The starting design was an antibody Fv set against a PemK/MazF family toxin from a type II toxin-antitoxin system of Chloroflexota. It sat with its heavy chain (HC) on a largely polar surface and its light chain (LC) on an adjoining hydrophobic patch. All structures and effects described here are predictions from a structural model and have not been verified by experiment.

Target sequence: MVSLVARHSGAERLTMVGDIVILPFPYADSADAKPRPTVLLADVGNGRYADWIVCPVTTSKIPHLRAIPISPADLLAGSLDPDSKVRPDRLATLAESRFGNTVARLTDAKLAEILAAVRSQF

Starting design: VH: EVQLVESGGGLVQPGGSLRLSCAASGFTVSSVRMHWVRQAPGKGLEWVAEFDYSKDTSYYADSVKGRFTISADTSKNTAYLQMNSLRAEDTAVYYCAREVLRRDKDHYSDVIDYWGQGTLVTVSS VL: DIQMTQSPSSLSASVGDRVTITCRASQSIMTLLAWYQQKPGKAPKLLIYSASTLESGVPSRFSGSRSGTDFTLTISSLQPEDFATYYCQQSFSPPYTFGQGTKVEIK

This is the structural model for those sequences.
């Protein structure tokens, strides 16, 4: 059954590290999660349901020291709105994904930069 | 060849129940998101529900939330819409549709690319 | 919920005319918009996804564009087979709402 696993993990309807998907992301200053582009950082599920460590993408003009801009050159596929930046300091773990539409996929280089920024906070 | 065949529509009284079926071939229902979309006679399209089998997640339009349940049976490669507490405003042709991830060199997005022929549900006293 | 306001609700045009149909989203949906064509008695057919990407097998006279939250479907030279109703749909977040539809009639 390797092909079934590979098909779910590598072919048609796959969620992969480095994908950017629309998720209702919880912010600390809001009672409700708001849908926004969100980077998938790690699959931490246990096989019963998928859990992902994620961080959000924002177009907010409020300066954040740790925000990392995403340009079109940083995307292997898809697109984001202008002035998009990832917040590697806003981590969440989402039990059983409420994933909406897939919008983009990061290059390996940009994903590595974001993951390094995440790791640097510890 | 992709096929989606809806069935189970018919005439039902208000407060009644129906289960719609969407038999799929040419792909597995577990590899895509399945949608139900309805169209009242002479009216526009209304999204009803989505089910992602692999993530066991579902979403519903507010107009049907709590009354309708979308599900799938992978052994029969079939999606379902259980409709309870039916109202006259639920009268419509019900389409099932599949959503796939498109991986073009310029795009990376989920899209509904195939629809069934629809099944008519009439809710009338 | 994201409202999709589609206009016009109907139009009549001659063969060869350039036709434009617009949808406005009530909030940003990025490029997550699709256009569908529906002929009487038939299921909808995908024309354009991701705002501007033409589905395989769809004639090149169809095109889509985006300006902010405004989206446009253009038929560059209307043909008799383009008599249909056209719908936009956002796929940004559920519920995945449709526009009200635009009926295109050939004069």
């Amino acid at each position: 059954m390797v092909s079934l696993v590979a098909r779910h993990s590598g072919a048609e309807r796959l969620t992969m590290v480095g994908d950017i998907v629309i998720l209702p992301f919880p912010y600390a200053d809001s009672a409700d999660a708001k849908p926004r582009p969100t980077v998938l950082l790690a699959d931490v599920g246990n096989g019963r349901y998928a859990d992902w460590i994620v961080c959000p993408v924002t177009t907010s003009k409020i300066p954040h020291l740790r925000a990392i801009p995403i340009s079109p050159a940083d995307l292997l596929a898809g697109s984001l709105d202008p002035d998009s930046k990832v917040r590697p300091d806003r981590l969440a773990t989402l039990a059983e994904s409420r994933f909406g539409n897939t919008v983009a996929r990061l290059t390996d280089a940009k994903l590595a930069e974001i993951l390094a920024a995440v790791r640097s906070q510890f | 060849e992709v096929q989606l065949v809806e069935s189970g529509g018919g005439l039902v009284q208000p407060g009644g129940s129906l289960r719609l079926s969407c038999a799929a071939s040419g792909f597995t229902v577990s590899s895509v998101r399945m949608h139900w979309v309805r169209q009242a006679p002479g009216k526009g399209l209304e999204w009803v529900a989505e089910f992602d089998y692999s993530k066991d997640t579902s979403y519903y339009a507010d107009s049907v939330k709590g009354r309708f349940t979308i599900s799938a049976d992978t052994s029969k490669n079939t999606a379902y819409l259980q409709m309870n507490s039916l109202r006259a405003e639920d009268t419509a042709v019900y389409y099932c549709a599949r959503e796939v991830l498109r991986r073009d060199k310029d795009h990376y997005s989920d899209v509904i690319d195939y629809w069934g022929q629809g099944t008519l549900v009439t809710v009338s006293s | 919920d994201i409202q999709m306001t589609q206009s016009p609700s109907s139009l009549s045009a001659s063969v060869g005319d350039r036709v434009t149909i617009t949808c406005r989203a009530s909030q940003s949906i990025m490029t997550l918009l699709a256009w569908y064509q529906q002929k009487p008695g038939k299921a909808p057919k995908l024309l354009i996804y991701s705002a501007s990407t033409l589905e395989s097998g769809v004639p090149s006279r169809f095109s889509g564009s985006r300006s902010g939250t405004d989206f446009t479907l253009t038929i560059s030279s209307l043909q008799p087979e383009d008599f249909a109703t056209y719908y936009c749909q956002q796929s940004f977040s559920p519920p995945y709402t449709f526009g009200q539809g635009t009926k295109v009639e050939i004069k």

Numbering is sequential along each chain, and residues without an HC or LC label belong to the target. HC Asp52 and HC Asp110 formed salt bridges with Arg13, while HC Tyr108 hydrogen-bonded to Asp19 and lay against Ala77, Thr102, Ala104 and Arg105. LC Met30, LC Leu32 and LC Phe92 together covered Ile22, Pro35, Pro37, Leu80 and Val103, and LC Arg66 paired with Asp81. This served as the initial working design.

The first design put arginine in place of HC Lys55, threonine in place of HC Tyr59 and valine in place of LC Leu32. The lysine had rested on Glu96, the tyrosine had grazed Arg98, and the leucine had met Ile22 and Val103. These mutations did not appreciably alter predicted affinity and were not kept. The arginine gained a salt bridge with Glu96 and a hydrogen bond to Thr15, while both smaller residues lost contact, so gains and losses may have cancelled.

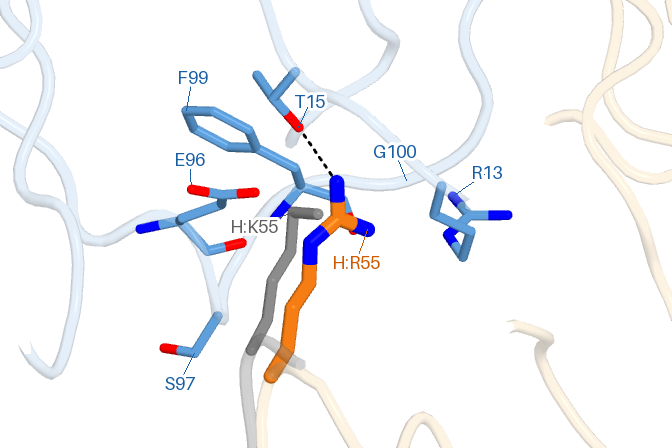
Arginine in place of HC Lys55 near Thr15, Glu96 and Ser97, with the old side chain gray, the new one orange and target residues blue. Throughout, dashed lines are the polar contacts of just the one model drawn; some don't hold up in repeat predictions, and the text doesn't count them.

Arginine in place of HC Ser30 was combined with isoleucine in place of both HC Val32 and LC Thr31. The serine had made no lasting contact, and the other two had only brushed Arg13 and Ser79, respectively. This design showed a large loss in computed affinity. It could not be placed reliably on the target, leaving the responsible mutation unidentified.

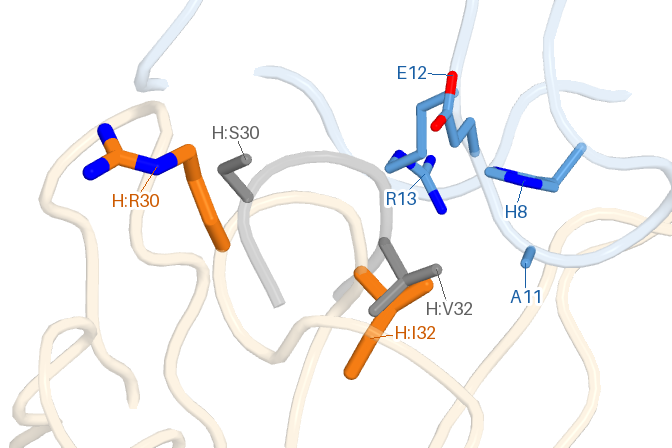
Arginine in place of HC Ser30 and isoleucine in place of HC Val32, with Ala11, Glu12 and Arg13.

Tryptophan was tried in place of HC Arg103, which had only skimmed Leu14. Predicted binding deteriorated sharply relative to the working design. No dependable pose emerged, and so slight an original contact did not explain the loss.

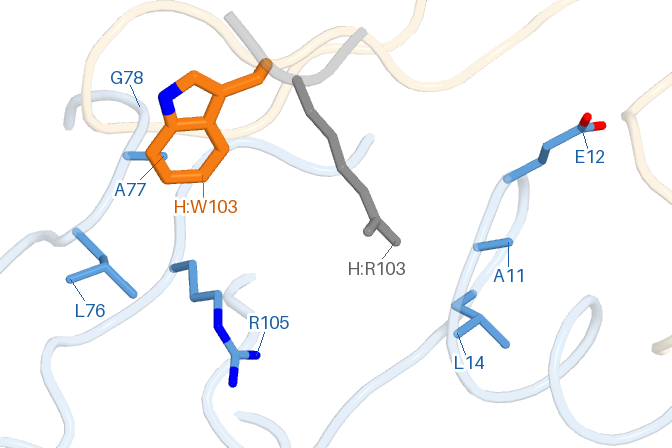
Tryptophan in place of HC Arg103, laid onto the earlier pose near Glu12, Leu14 and Ala77.

Another design had methionine in place of HC Lys55, valine in place of HC Asp106 and aspartate in place of LC Met30. The old residues had, in turn, rested on Glu96, grazed Gly78, and nestled among Pro37, Leu80, Asp81 and Val103. Modelled affinity was far lower, and the pose was uncertain. A carboxylate on a hydrophobic patch beside Asp81 was a plausible cause, though it was not tested alone.

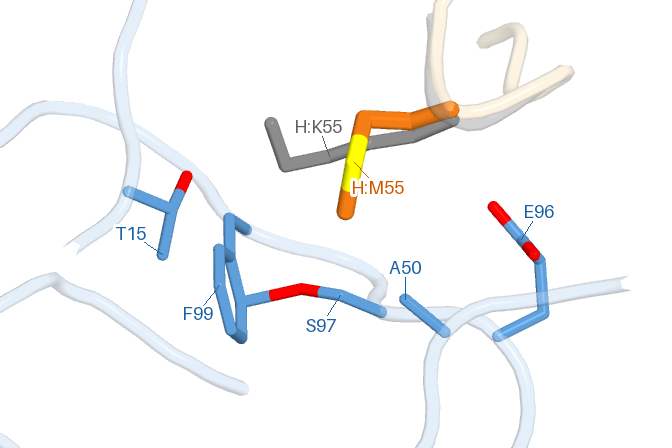
Methionine in place of HC Lys55, laid onto the earlier pose near Thr15, Glu96 and Ser97.

With histidine in place of HC Asp56, which had no regular target partner, predicted binding appeared essentially unaffected. The ring only brushed Tyr49, probably too lightly to matter, and the aspartate was retained.

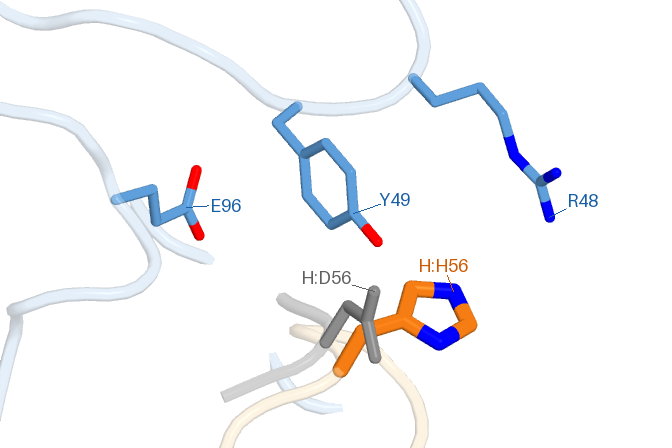
Histidine in place of HC Asp56, with Arg48, Tyr49 and Glu96.

Asparagine in place of HC Ser58, another residue without sustained contact, left computed affinity about the same. It did not engage the target either and was not adopted.

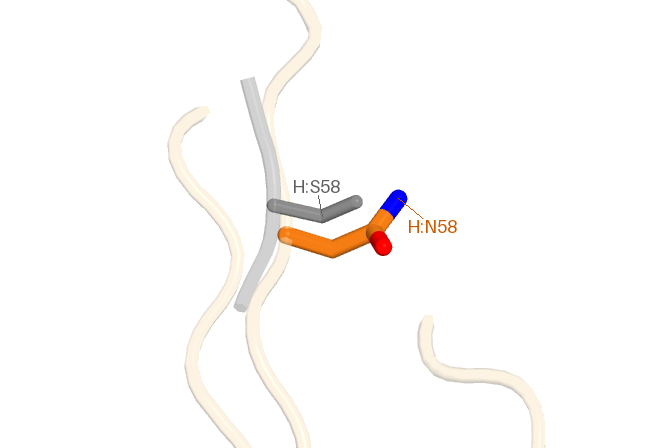
Asparagine in place of HC Ser58, with no target residue close enough to draw.

Isoleucine was then put in place of HC Arg103, at the margin of Leu14. The predicted result was a large loss in affinity, with no reliable pose. Since aromatic and aliphatic replacements fared alike, the arginine's charge or polarity may have supported the conformation of the third HC loop.

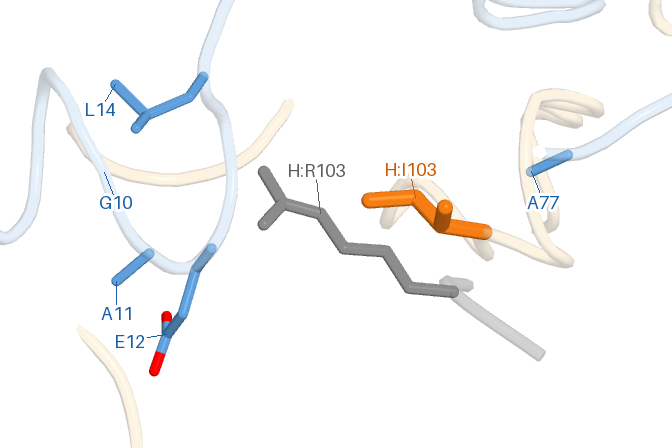
Isoleucine in place of HC Arg103, laid onto the earlier pose near Glu12, Leu14 and Ala77.

Asparagine was introduced alone in place of HC Asp106, which had lightly touched Gly78. Modelled binding improved, and this became the working design. The asparagine made no persistent contact, so the gain had no direct explanation, although removing a charge while keeping a small polar group may have suited the loop.

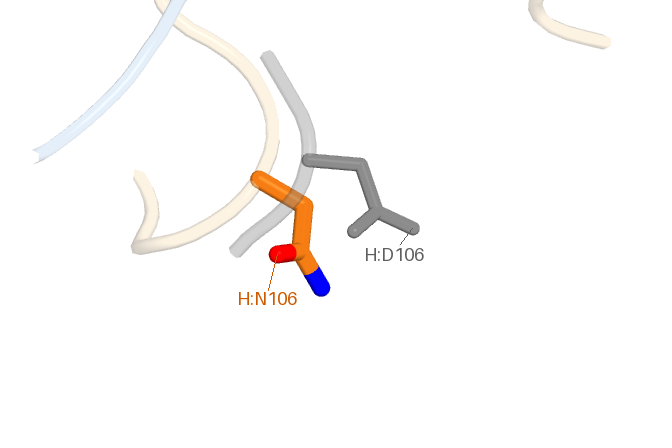
Asparagine in place of HC Asp106, with no target residue close enough to draw.

The next design carried arginine in place of both HC Tyr53 and HC Leu101, and glycine in place of HC Asp110. The tyrosine had been free of the target and the leucine had grazed Arg13 and Thr102. The aspartate had paired with Arg13, lain against Asn101 and bonded to the Thr102 backbone. Predicted affinity was higher, and all three mutations entered the working design. HC Arg53 made no lasting contact, HC Arg101 hydrogen-bonded to Thr102 despite the like charge of nearby Arg13, and the HC Gly110 backbone bonded to Asn101. Backbone-to-backbone bonds also joined HC Lys105 to Gly78 and LC Phe92 to Asn101, while HC Arg33 lost a bond to Asn101. A closer main-chain fit may have outweighed the lost salt bridge, but no single mutation could be credited.

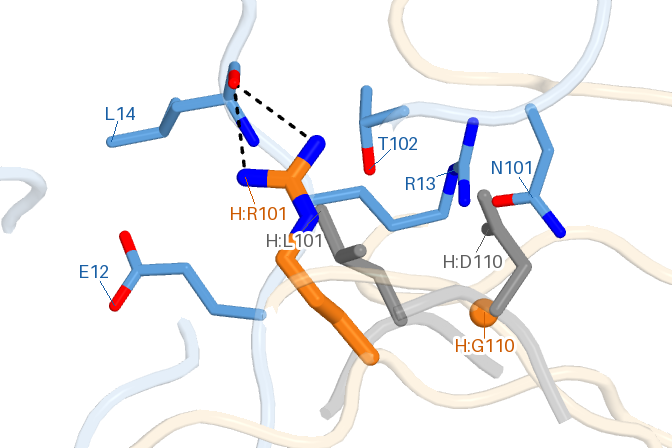
Arginine in place of HC Leu101 and glycine in place of HC Asp110, with Arg13, Asn101 and Thr102.

With histidine in place of HC Gly110, whose backbone had bonded to Asn101, predicted binding appeared diminished. The histidine lay against Asn101 and bonded to the Thr102 backbone, but the pose shifted, breaking the salt bridges from HC Asp52 to Arg13 and from HC Lys55 to Glu96. A side chain here probably disturbed the fit.

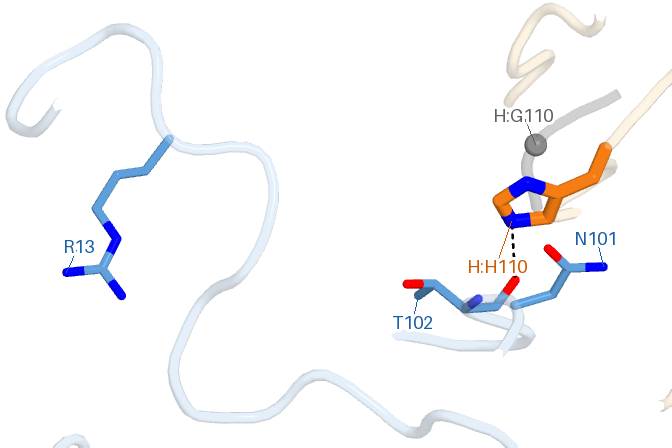
Histidine in place of HC Gly110, with Arg13, Asn101 and Thr102.

Asparagine was put in place of HC Tyr108, which had bonded to Asp19 and Thr102 and covered Ala77 and the stretch from Thr102 to Arg105. The mutation greatly decreased computed affinity. Asparagine bonded to the Leu14 backbone and still met Thr102, but the other contacts vanished, as did the HC Lys55 salt bridge. The short amide presumably could neither supply the ring's broad surface nor reach Asp19.

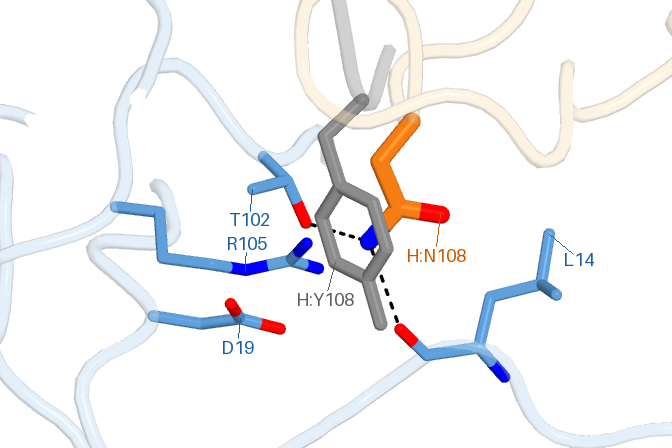
Asparagine in place of HC Tyr108, with the old binder laid onto the new pose near Leu14, Asp19, Thr102 and Arg105.

Lysine in place of HC Ser31, which had skimmed Glu12 and Arg13, gave little change in predicted affinity and was not kept. It found no stable partner, as might be expected at an exposed edge.

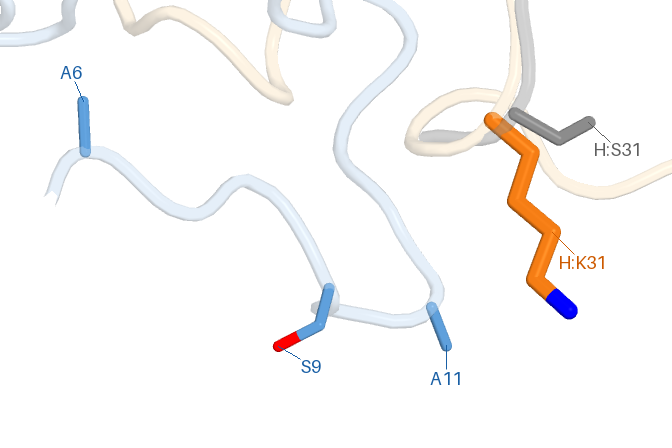
Lysine in place of HC Ser31, with Ala6, Ser9 and Ala11.

Serine was tried in place of HC Asp104, a marginal neighbour of Ala77 and Gly78. Modelled binding deteriorated. The serine kept those faint contacts, but the backbone bonds from HC Gly110 and LC Phe92 to Asn101 were lost, suggesting that the aspartate had helped indirectly by shaping its loop.

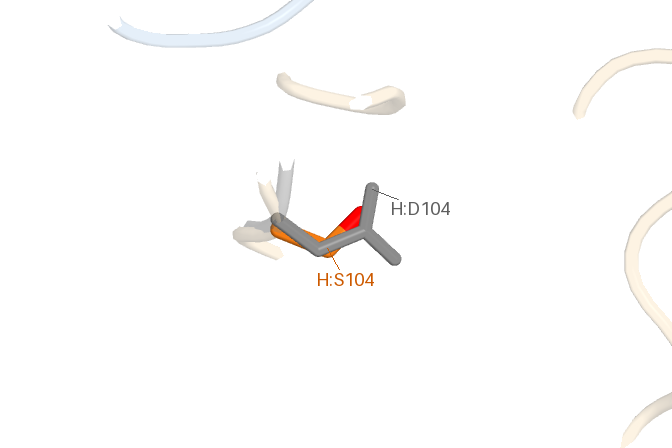
Serine in place of HC Asp104, with no target residue close enough to draw.

Threonine in place of HC Ser31 was combined with methionine in place of HC Lys105 and isoleucine in place of LC Phe92. The serine had grazed Glu12 and Arg13, the lysine had bonded to the backbones of Leu75 and Gly78, and the phenylalanine had covered Ile22 and Pro35 while bonding to Asn101. Predicted affinity was far lower. In a shifted pose, the threonine made no lasting contact, the methionine lay on Gly78 and Val103, and the isoleucine retained only Ile22. The lost hydrogen bonds and Pro35 contact probably contributed, though their shares were unresolved.

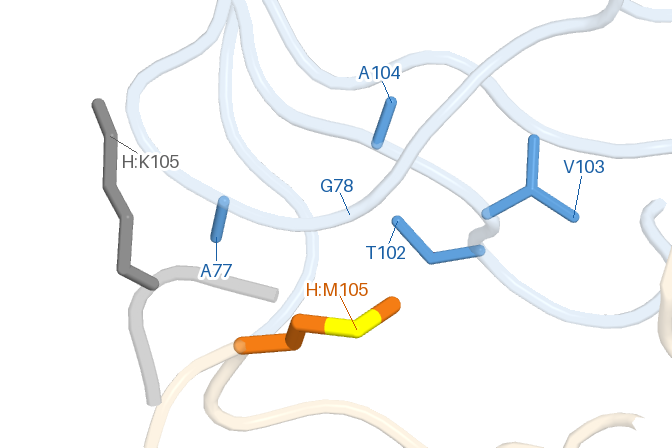
Methionine in place of HC Lys105, with the old binder laid onto the new pose near Gly78 and Val103.

With serine in place of HC Gly110, the backbone partner of Asn101, computed binding appeared weaker. The serine scarcely reached Asn101, the pose moved, and the same two salt bridges broke as with histidine. Even a small side chain thus seemed to interfere, perhaps because the loop needed glycine's conformational freedom.

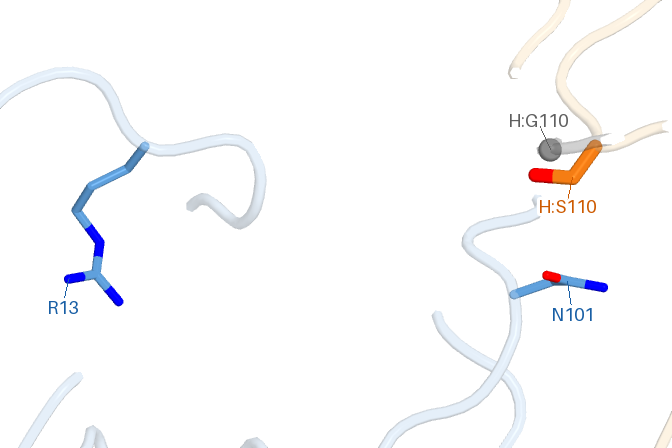
Serine in place of HC Gly110, with Arg13 and Asn101.

Tyrosine was put in place of LC Ser93, which had contacted only Pro35. The mutation increased predicted affinity and was carried forward. The tyrosine spread across Ile22, Pro24, Pro35, Arg98 and Gly100 and bonded to the Arg98 backbone, while HC Ser109 gained a bond to the Thr102 backbone. The ring likely covered nonpolar surface beyond the serine's reach.

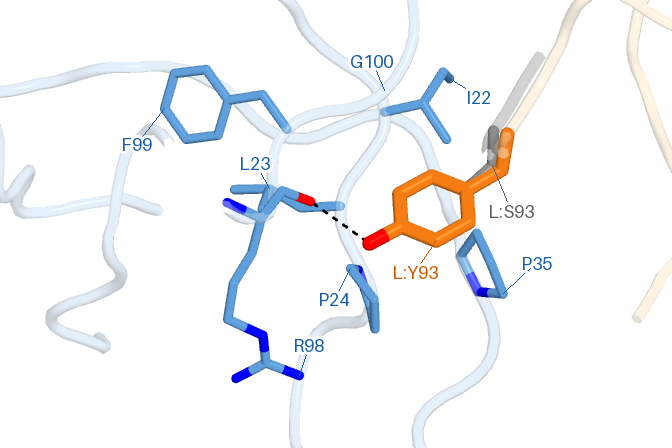
Tyrosine in place of LC Ser93, with Ile22, Pro24, Pro35, Arg98 and Gly100.

This design was the best overall, with a confidently modelled interface and predicted binding far better than at the start. It carried the mutations to HC Arg53, HC Arg101, HC Asn106, HC Gly110 and LC Tyr93.

Final design: VH: EVQLVESGGGLVQPGGSLRLSCAASGFTVSSVRMHWVRQAPGKGLEWVAEFDRSKDTSYYADSVKGRFTISADTSKNTAYLQMNSLRAEDTAVYYCAREVRRRDKNHYSGVIDYWGQGTLVTVSS VL: DIQMTQSPSSLSASVGDRVTITCRASQSIMTLLAWYQQKPGKAPKLLIYSASTLESGVPSRFSGSRSGTDFTLTISSLQPEDFATYYCQQSFYPPYTFGQGTKVEIK

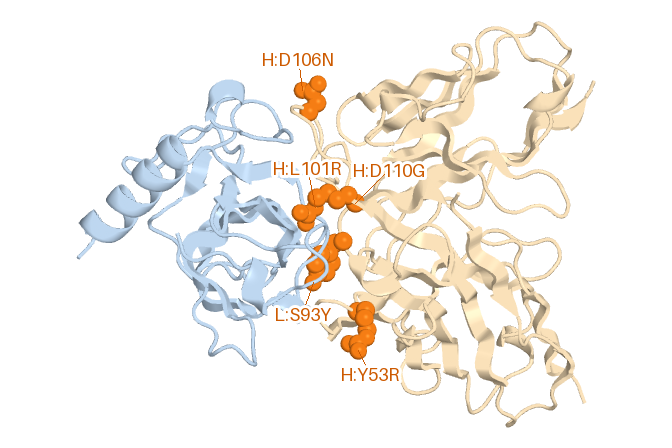
The final complex, with the target pale blue, the binder pale orange and side chains that differ from the start as orange spheres.

Taken together, the predictions favored two aromatic anchors: HC Tyr108, reaching Asp19 across the Thr102 to Arg105 segment, and LC Tyr93, beside LC Phe92 on the Ile22 and Pro35 patch. Nonpolar LC Met30 and LC Leu32 extended the coverage to Pro37, Leu80 and Val103. Complementary charges surrounded this core, with HC Asp52 and HC Glu99 at Arg13, HC Lys55 at Glu96 and LC Arg66 at Asp81. The models also favored a third HC loop able to hydrogen-bond to Gly78, Asn101 and Thr102, with glycine at HC 110, asparagine at HC 106, and HC Arg103 and HC Asp104 preserved despite their sparse contacts. They disfavored trading HC Tyr108 for a small amide, placing hydrophobic residues at HC 103, or restoring a side chain at HC 110, while the peripheral mutations at HC 31, 56 and 58 offered little when made alone.